# Fitting a nanobody to a surface of hydrocarbon and acid

The site on UPF0122 protein EDC37_107132, from Pectinatus, poses a mixed chemical problem. Its helices display nonpolar side chains, while carboxylates lie close by on helix and loop. A binder has to cover the hydrocarbon and still offer partners to any charged groups it removes from water.

The structures here are computed rather than measured, so every effect on binding is a prediction.

Target sequence: MLDNFLRLSMLFDFYGALLTEKQQDCLRMHLYQDLSLSEIASLMNISRQAAYDTLHRCEIILENYEMRLNAVEKNKLFRESLKKILTDVESLRENFQVEKLDNVETKIKKMLNC

Starting nanobody: QWQLVESGGGLVQAGGSLRLSCTASGFTISTYIMGWYRQTAGNEREWVALISPRGRTYYADSVKGRFTISRDNAKNTVYLQMNSLKPEDTAVYYCTAAKLEGGSYGPTQYWGQGTPVTVSS

Predicted complex (target, then binder):
Amino acid sequence: MLDNFLRLSMLFDFYGALLTEKQQDCLRMHLYQDLSLSEIASLMNISRQAAYDTLHRCEIILENYEMRLNAVEKNKLFRESLKKILTDVESLRENFQVEKLDNVETKIKKMLNC
Amino acid sequence: QWQLVESGGGLVQAGGSLRLSCTASGFTISTYIMGWYRQTAGNEREWVALISPRGRTYYADSVKGRFTISRDNAKNTVYLQMNSLKPEDTAVYYCTAAKLEGGSYGPTQYWGQGTPVTVSS
Repeated sequence: MLDNFLRLSMLFDFYGALLTEKQQDCLRMHLYQDLSLSEIASLMNISRQAAYDTLHRCEIILENYEMRLNAVEKNKLFRESLKKILTDVESLRENFQVEKLDNVETKIKKMLNC
Repeated sequence: QWQLVESGGGLVQAGGSLRLSCTASGFTISTYIMGWYRQTAGNEREWVALISPRGRTYYADSVKGRFTISRDNAKNTVYLQMNSLKPEDTAVYYCTAAKLEGGSYGPTQYWGQGTPVTVSS
């Protein structure tokens, strides 16, 4: 069962275009339309088990792309770094230190210019 | 000023039950995916349960049949009923709220401060 659909939505954002159109439609029904397996099966005119098997295979495919490309994990690390930098910037509004401000600005610009 | 506050954690003996609550302030949960994660020392957070805006529930295999997630949108609160607790359920439990937006490369996700749960043998 594709129960951790928050992770699955991340994988779909990065790699979903590499799936077939039918697979993408099935995942959108699951993730963004909040449809049950029975509802998906009815719309696709397949059995509930076939809908489950399609989604489960999509999960395996997407996880294999992530194992090879690591885009989801890399994005997570970038966002964590940005949050830490933002926290430092906010603290500077309370207690200004020009050297810390310069360092934070340099880090932000470097991360954003990729 | 978005905040999630967990409560209901504590010490319980194996085989016992606990009910965790998580109340949101600064936003309404009705359109959010709500969930519970847990974390033991030295490990990454492990998802436990999710509940969709339409009320569909999802569980990790390790808790299926023992834990029940529910939501009360009128009280802006999500619950985790934990039955048949085992020592391996000992962790800090975190509430989360997430909203999926296709192509955003990550849901906007909020976390609570965590509530510790200890299951003694």

Numbering runs sequentially along each chain and follows no antibody scheme. Each candidate carries mutations in the binder and is compared with the incumbent, the best design so far. Mutations carry forward only when the candidate becomes the incumbent.

## CDR2 and the target loop around D34

The first candidate carries R54H. In the starting binder, R54 of CDR2 lies against target D34, shares hydrogen bonds with it through both backbones, and forms a salt bridge with target E39. The predicted verdict on R54H is a severely impaired binder. No reliable bound arrangement emerges. Histidine is shorter than arginine and mostly neutral, so it probably serves these two acids poorly.

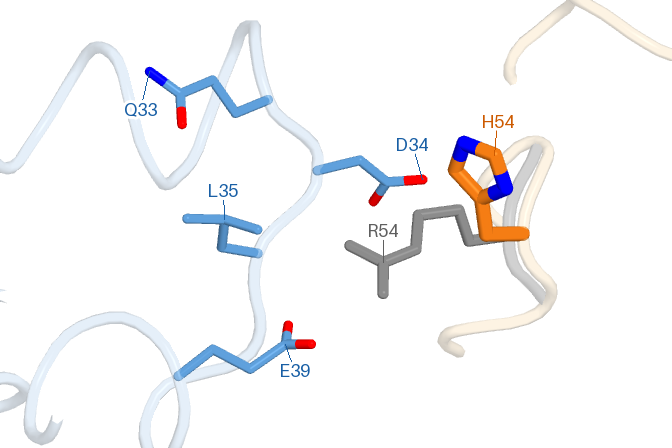
R54H is laid onto the incumbent's pose near target D34 and E39, with the old side chain gray, the new one orange and target residues blue. In every panel, a dashed line is a polar contact in that particular model; some don't hold up in repeat predictions, and the text doesn't count them.

Next, S52N is paired with R54I. Binder S52 hydrogen-bonds to target D34, while R54 engages both target D34 and E39. This variant is classed as strongly affinity-lowering in the prediction. Its placement on the target is uncertain. Isoleucine cannot form a salt bridge and asparagine needs more room than serine, but the pair does not separate these costs.

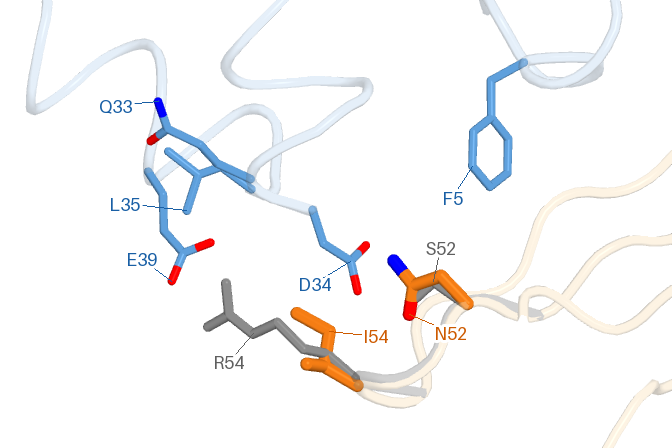
S52N and R54I are overlaid on the incumbent's pose beside target F5, D34 and E39.

## The helical face and its border with the loop

Y58L and Y105F alter two binder tyrosines together. Y58 in CDR2 rests against target D3 and F5. Y105 in CDR3 contacts target D13 and F14, and its backbone hydrogen-bonds to that aspartate. The candidate is expected to bind far less avidly than the incumbent. There is no dependable complex to inspect. Losing the ring at 58 is chemically more drastic than losing the hydroxyl at 105, although this comparison cannot assign blame.

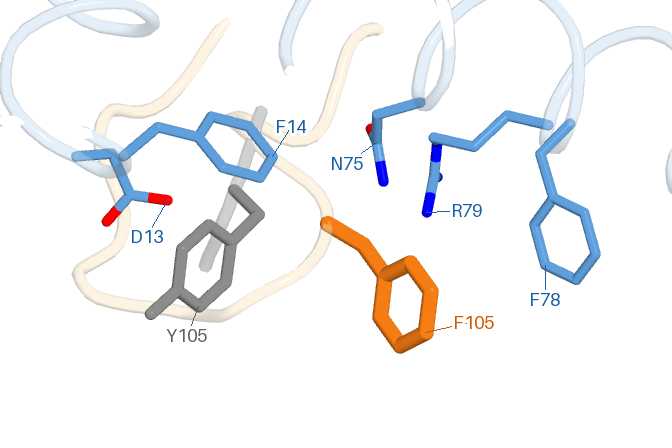
Y105F is shown with target D13, F14, N75 and R79.

Another candidate combines L50W in CDR2 with L100M in CDR3. Binder L50 touches target N4, F5 and L6, and binder L100 sits among target F5, S9, L31 and Y32. In summary, the pair is a predicted improvement, and it becomes the incumbent.

W50 now covers target L2 and F5, while M100 meets target F5, L6 and S9. Nearby, binder I33 trades target L6 for L2, framework Y37 gains a hydrogen bond to target D3, and framework W47 leaves target D3 and N4. The broad indole may seat the target's N-terminal end better, but neither mutation can yet take the credit.

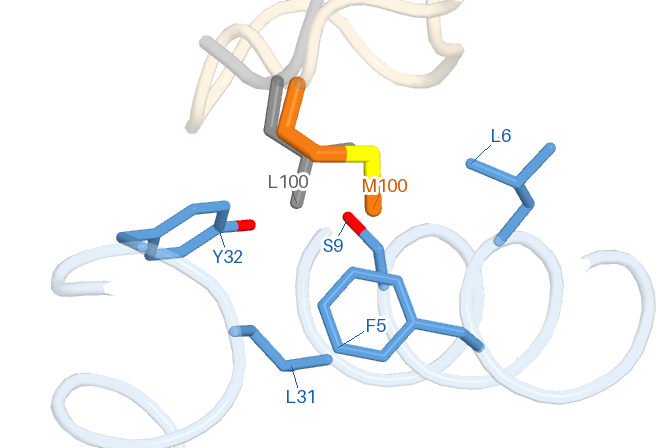
L100M is shown among target F5, L6, S9, L31 and Y32.

The mutation R54N is made to this new incumbent, replacing the arginine that spans target D34 and E39. The computed outcome for binding is a steep decline. The model finds no convincing way to seat the binder. Asparagine can hydrogen-bond, but like histidine and isoleucine it lacks arginine's reach and full positive charge, which suggests that polarity alone is insufficient.

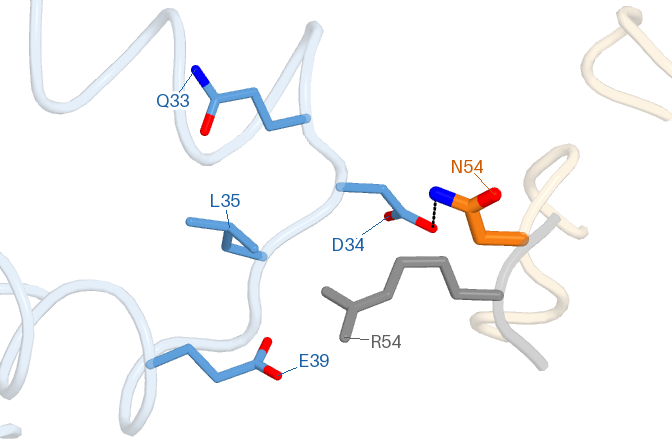
R54N is shown near target Q33, D34, L35 and E39.

Y105F now appears alone, at a tyrosine that leans on target D13 and F14. The modelled verdict is an equivalent binder, and the incumbent keeps Y105. Phenylalanine retains both contacts and makes a backbone hydrogen bond to target D13, so the hydroxyl seems dispensable. Suspicion for the earlier double mutant therefore falls on Y58L, although the background has changed in between.

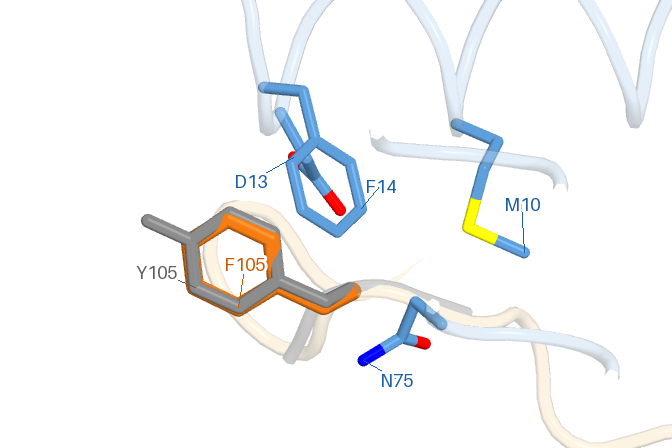
Y105F is shown beside target M10, D13, F14 and N75.

P53D replaces a CDR2 proline that only grazes target D34. The prediction labels this variant sharply affinity-lowering. No trustworthy binding geometry results. A carboxylate beside target D34 may be repelled, and removing proline may loosen the turn that presents binder S52 and R54.

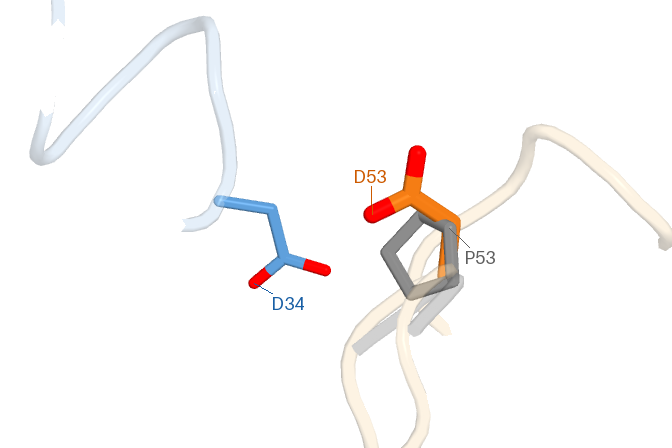
P53D is superimposed on the incumbent's pose next to target D34.

W50I exchanges the tryptophan lying over target L2 and F5 for a branched aliphatic residue. This candidate is predicted to bind much less avidly than the incumbent. I50 reaches only target F5, and binder Y105 loses its packing against target D13. Isoleucine, like the original leucine, probably offers too little surface to span target L2 and F5.

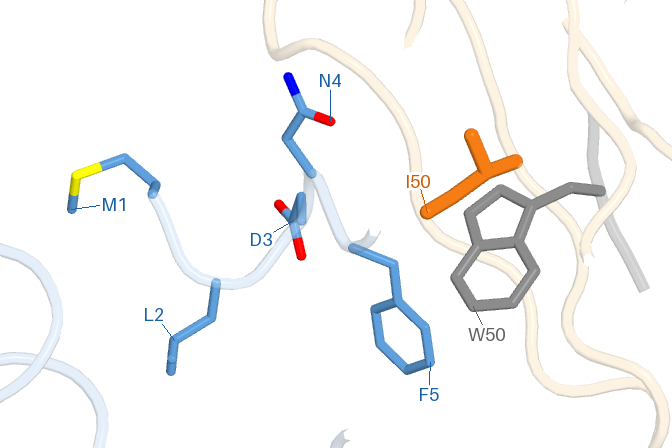
W50I is shown against target residues M1 through F5.

S52N, taken singly, alters the serine that hydrogen-bonds to target D34. The computed result amounts to a major setback. The complex is too uncertain for new contacts to be read. Since asparagine is also polar, the likely issue is fit: a small hydroxyl may reach the aspartate where a bulkier amide cannot settle.

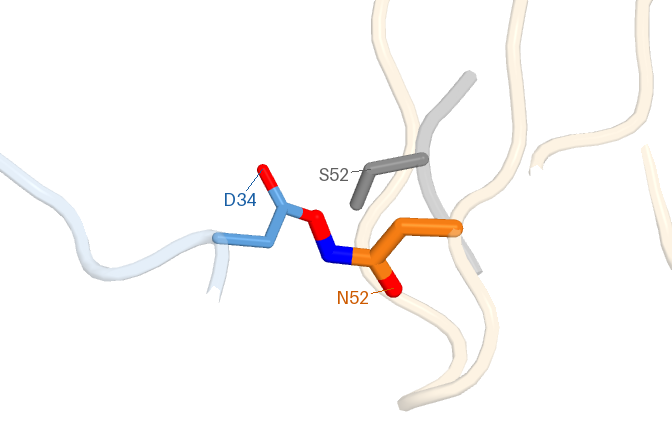
S52N is shown with target D34.

## CDR3 and the nonpolar patch

Two mutations, M100K and P107G, are made in CDR3. Binder M100 contacts target F5, L6 and S9, and binder P107 lies against target L6 and M10. The predicted outcome is a large decline in binding. The binder has no well-defined position on the target. Lysine brings charge to a greasy patch, while glycine gives up both packing and rigidity, and either could be responsible.

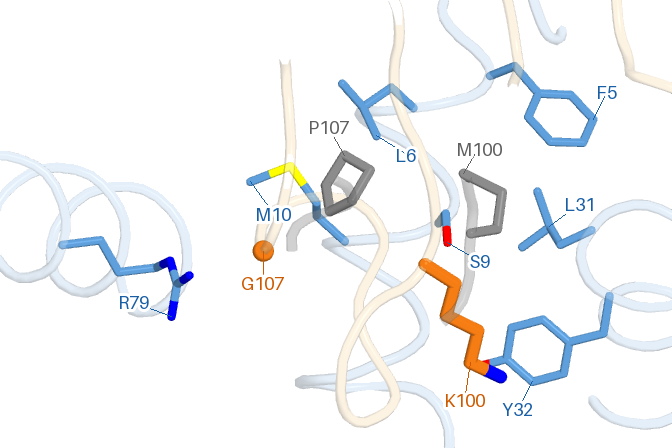
M100K and P107G are shown with target F5, L6, S9 and M10.

M100L returns the starting residue to this position, where methionine touches target F5, L6 and S9. The predicted verdict is an improved binder, which becomes the incumbent. Leucine keeps target F5 and S9, gives up L6, and regains L31 and Y32. Its branched shape apparently bridges the two helical segments better.

The incumbent now differs from the start only by L50W. That isolates tryptophan as the source of the earlier gain and shows how a favorable pair can conceal an unfavorable member.

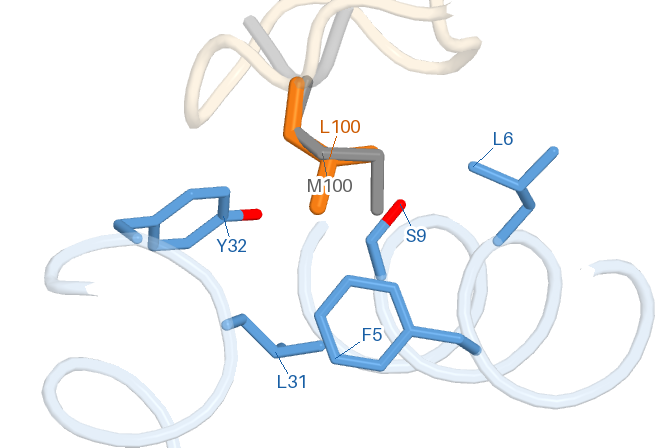
M100L is shown among target F5, L6, S9, L31 and Y32.

I33L comes together with L100K. Binder I33, in CDR1, contacts target L2 and F5, and L100 occupies the patch formed by target F5, S9, L31 and Y32. The variant is modelled as strongly affinity-lowering.

The binder shifts on the target. K100 exchanges the leucine's packing for a hydrogen bond to the backbone of target Y32, and L33 meets target F5 and L6. Binder W50 moves from target L2 toward N4 and L6, while binder W47 replaces Y37 against target D3. Lysine plausibly avoids burial and disturbs the fit, but I33L may contribute.

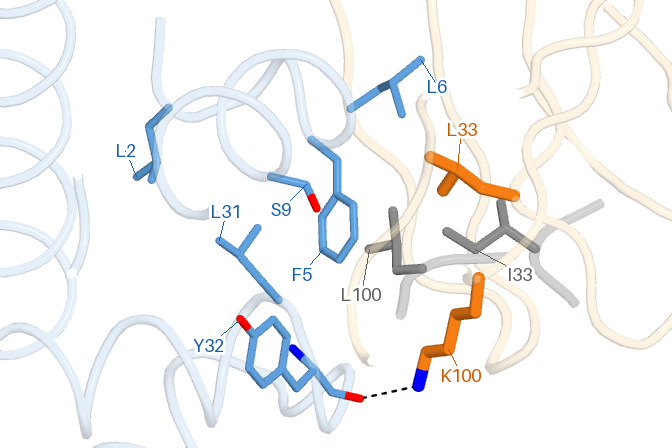
I33L and L100K are shown with target L2, F5, L6, L31 and Y32.

## Around the margins of the patch

G106F adds a ring at a CDR3 glycine that scarcely meets target M10 and D13. The candidate is expected to bind less avidly than the incumbent. F106 reaches target M10, F14, N75, K76 and R79, and other CDR3 contacts form with target L6 and D13. However, binder W50 loses target L2, and binder Y37 loses its packing against target D3. Bulk at one edge may lever the other away, so added contacts need not help.

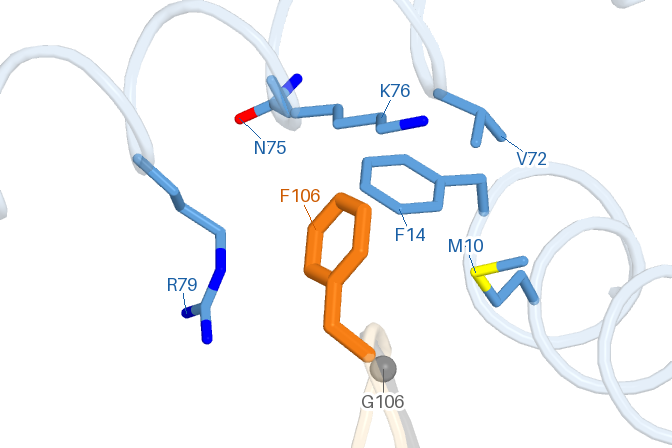
G106F is shown near target M10, F14, N75, K76 and R79.

P53E puts a longer acid in place of the proline that brushes target D34. In summary, it is a large predicted setback. Glutamate makes equally little contact, so the contacts do not explain the result. Charge repulsion and lost loop rigidity each fit both P53D and P53E.

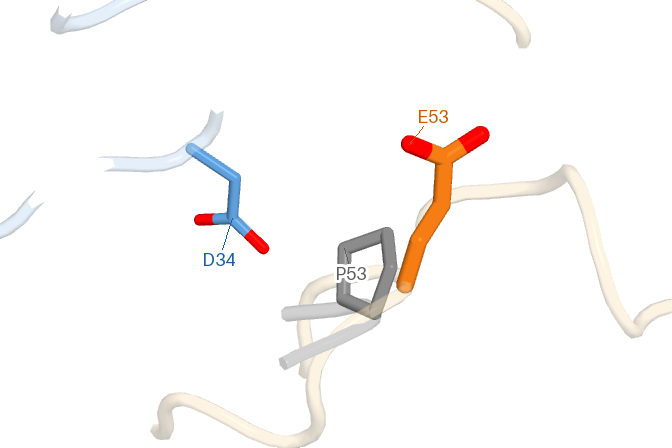
P53E is shown beside target D34.

The binder next receives L100D, at the leucine nestled against target F5, S9, L31 and Y32. The modelled outcome for binding is a severe decline. No credible complex is obtained. Aspartate branches much as leucine does, but stripping water from its charge in a largely nonpolar site is probably too costly.

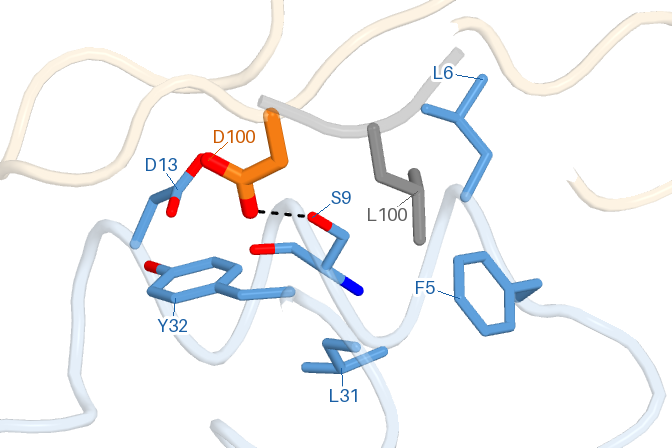
L100D is shown with target F5, S9, D13, L31 and Y32.

R56K swaps one cation for another in CDR2, where the incumbent's arginine lies along target D34 and S36. The computed verdict is a greatly impaired binder. Yet K56 touches target D34, forms a salt bridge with it and hydrogen-bonds to its backbone. The contact with target S36 disappears, and arginine's flat guanidinium may matter, but these contacts do not account for so large a loss.

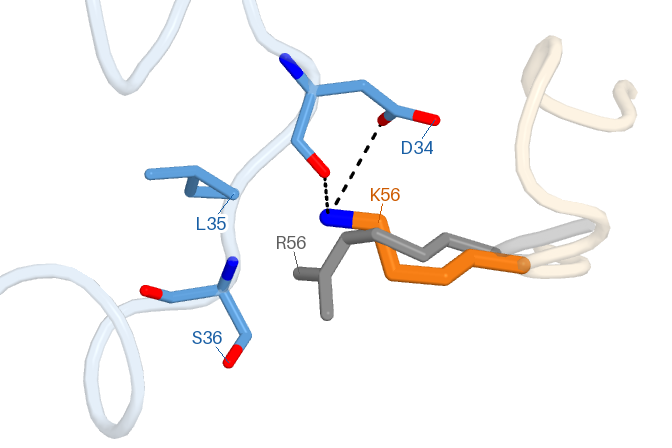
R56K is shown alongside target D34, L35 and S36.

G102E places an acid at a CDR3 glycine that has only glancing contact with target D13 and Y32. The prediction classes the variant as affinity-enhancing, and it becomes the incumbent. E102 lies against target F12, R28 and Y32 and forms a salt bridge with that arginine. Binder L100 also gains target L6, and binder Y105 adds a hydrogen bond to the backbone of target D13. Glutamate probably suits this spot because its methylenes can lie beside aromatic rings while its charge finds a partner.

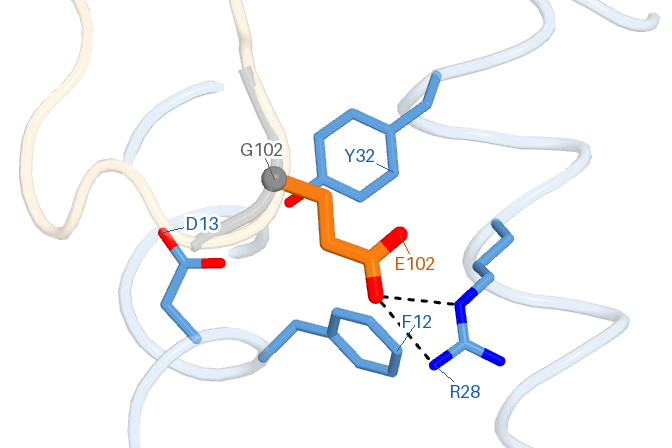
G102E is shown with target F12, D13, R28 and Y32.

E101H changes the neighboring binder residue, which hardly reaches target D13 and Y32. This candidate is predicted to bind about as well as the incumbent, so E101 stays. Histidine remains just as peripheral, although binder Y105 loses its hydrogen bond to the backbone of target D13. The side chain at 101 appears to contribute little.

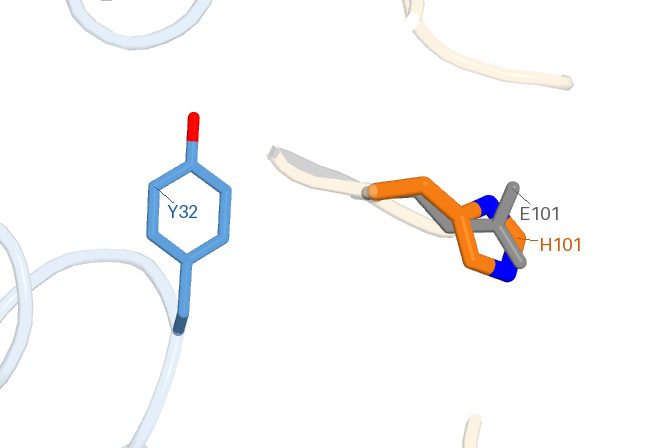
E101H is shown near target Y32.

## The whole interface

The best design overall carries L50W and G102E. It is predicted to bind far better than the start, and its interface is modelled with confidence.

Final sequence: QWQLVESGGGLVQAGGSLRLSCTASGFTISTYIMGWYRQTAGNEREWVAWISPRGRTYYADSVKGRFTISRDNAKNTVYLQMNSLKPEDTAVYYCTAAKLEEGSYGPTQYWGQGTPVTVSS

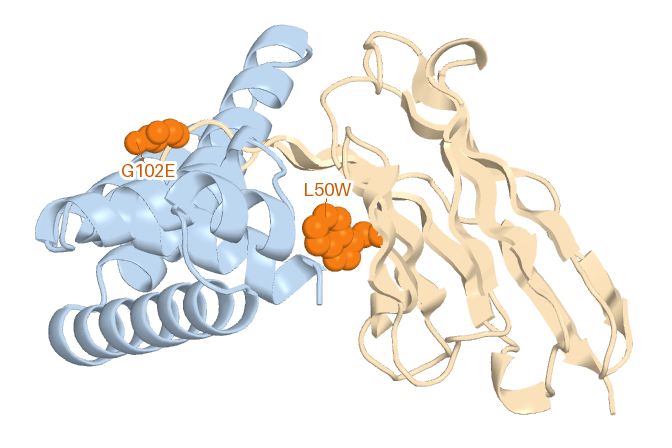
The final complex has the target in pale blue and the binder in pale orange, with the side chains from L50W and G102E as orange spheres.

On the helical face, the predictions favor a large aromatic at binder position 50 to cover target L2 and F5, with binder I33 alongside and Y37 hydrogen-bonding to target D3. At position 100 they favor leucine, which joins target F5, L6 and S9 to L31 and Y32. Further along CDR3, glutamate at 102 pairs with target R28, either tyrosine or phenylalanine at 105 covers target D13 and F14, and P107 rests on target L6 and M10. The CDR3 backbone adds hydrogen bonds to target D13 and R79.

Around target D34 and E39, the predictions favor keeping binder S52, P53, R54 and R56: a small hydroxyl, a rigid turn and two arginines. They disfavor acids at 53, shorter neutral residues at 54, and even lysine at 56. Elsewhere, they argue against a smaller aliphatic residue at 50, charge at 100 and a bulky ring at 106.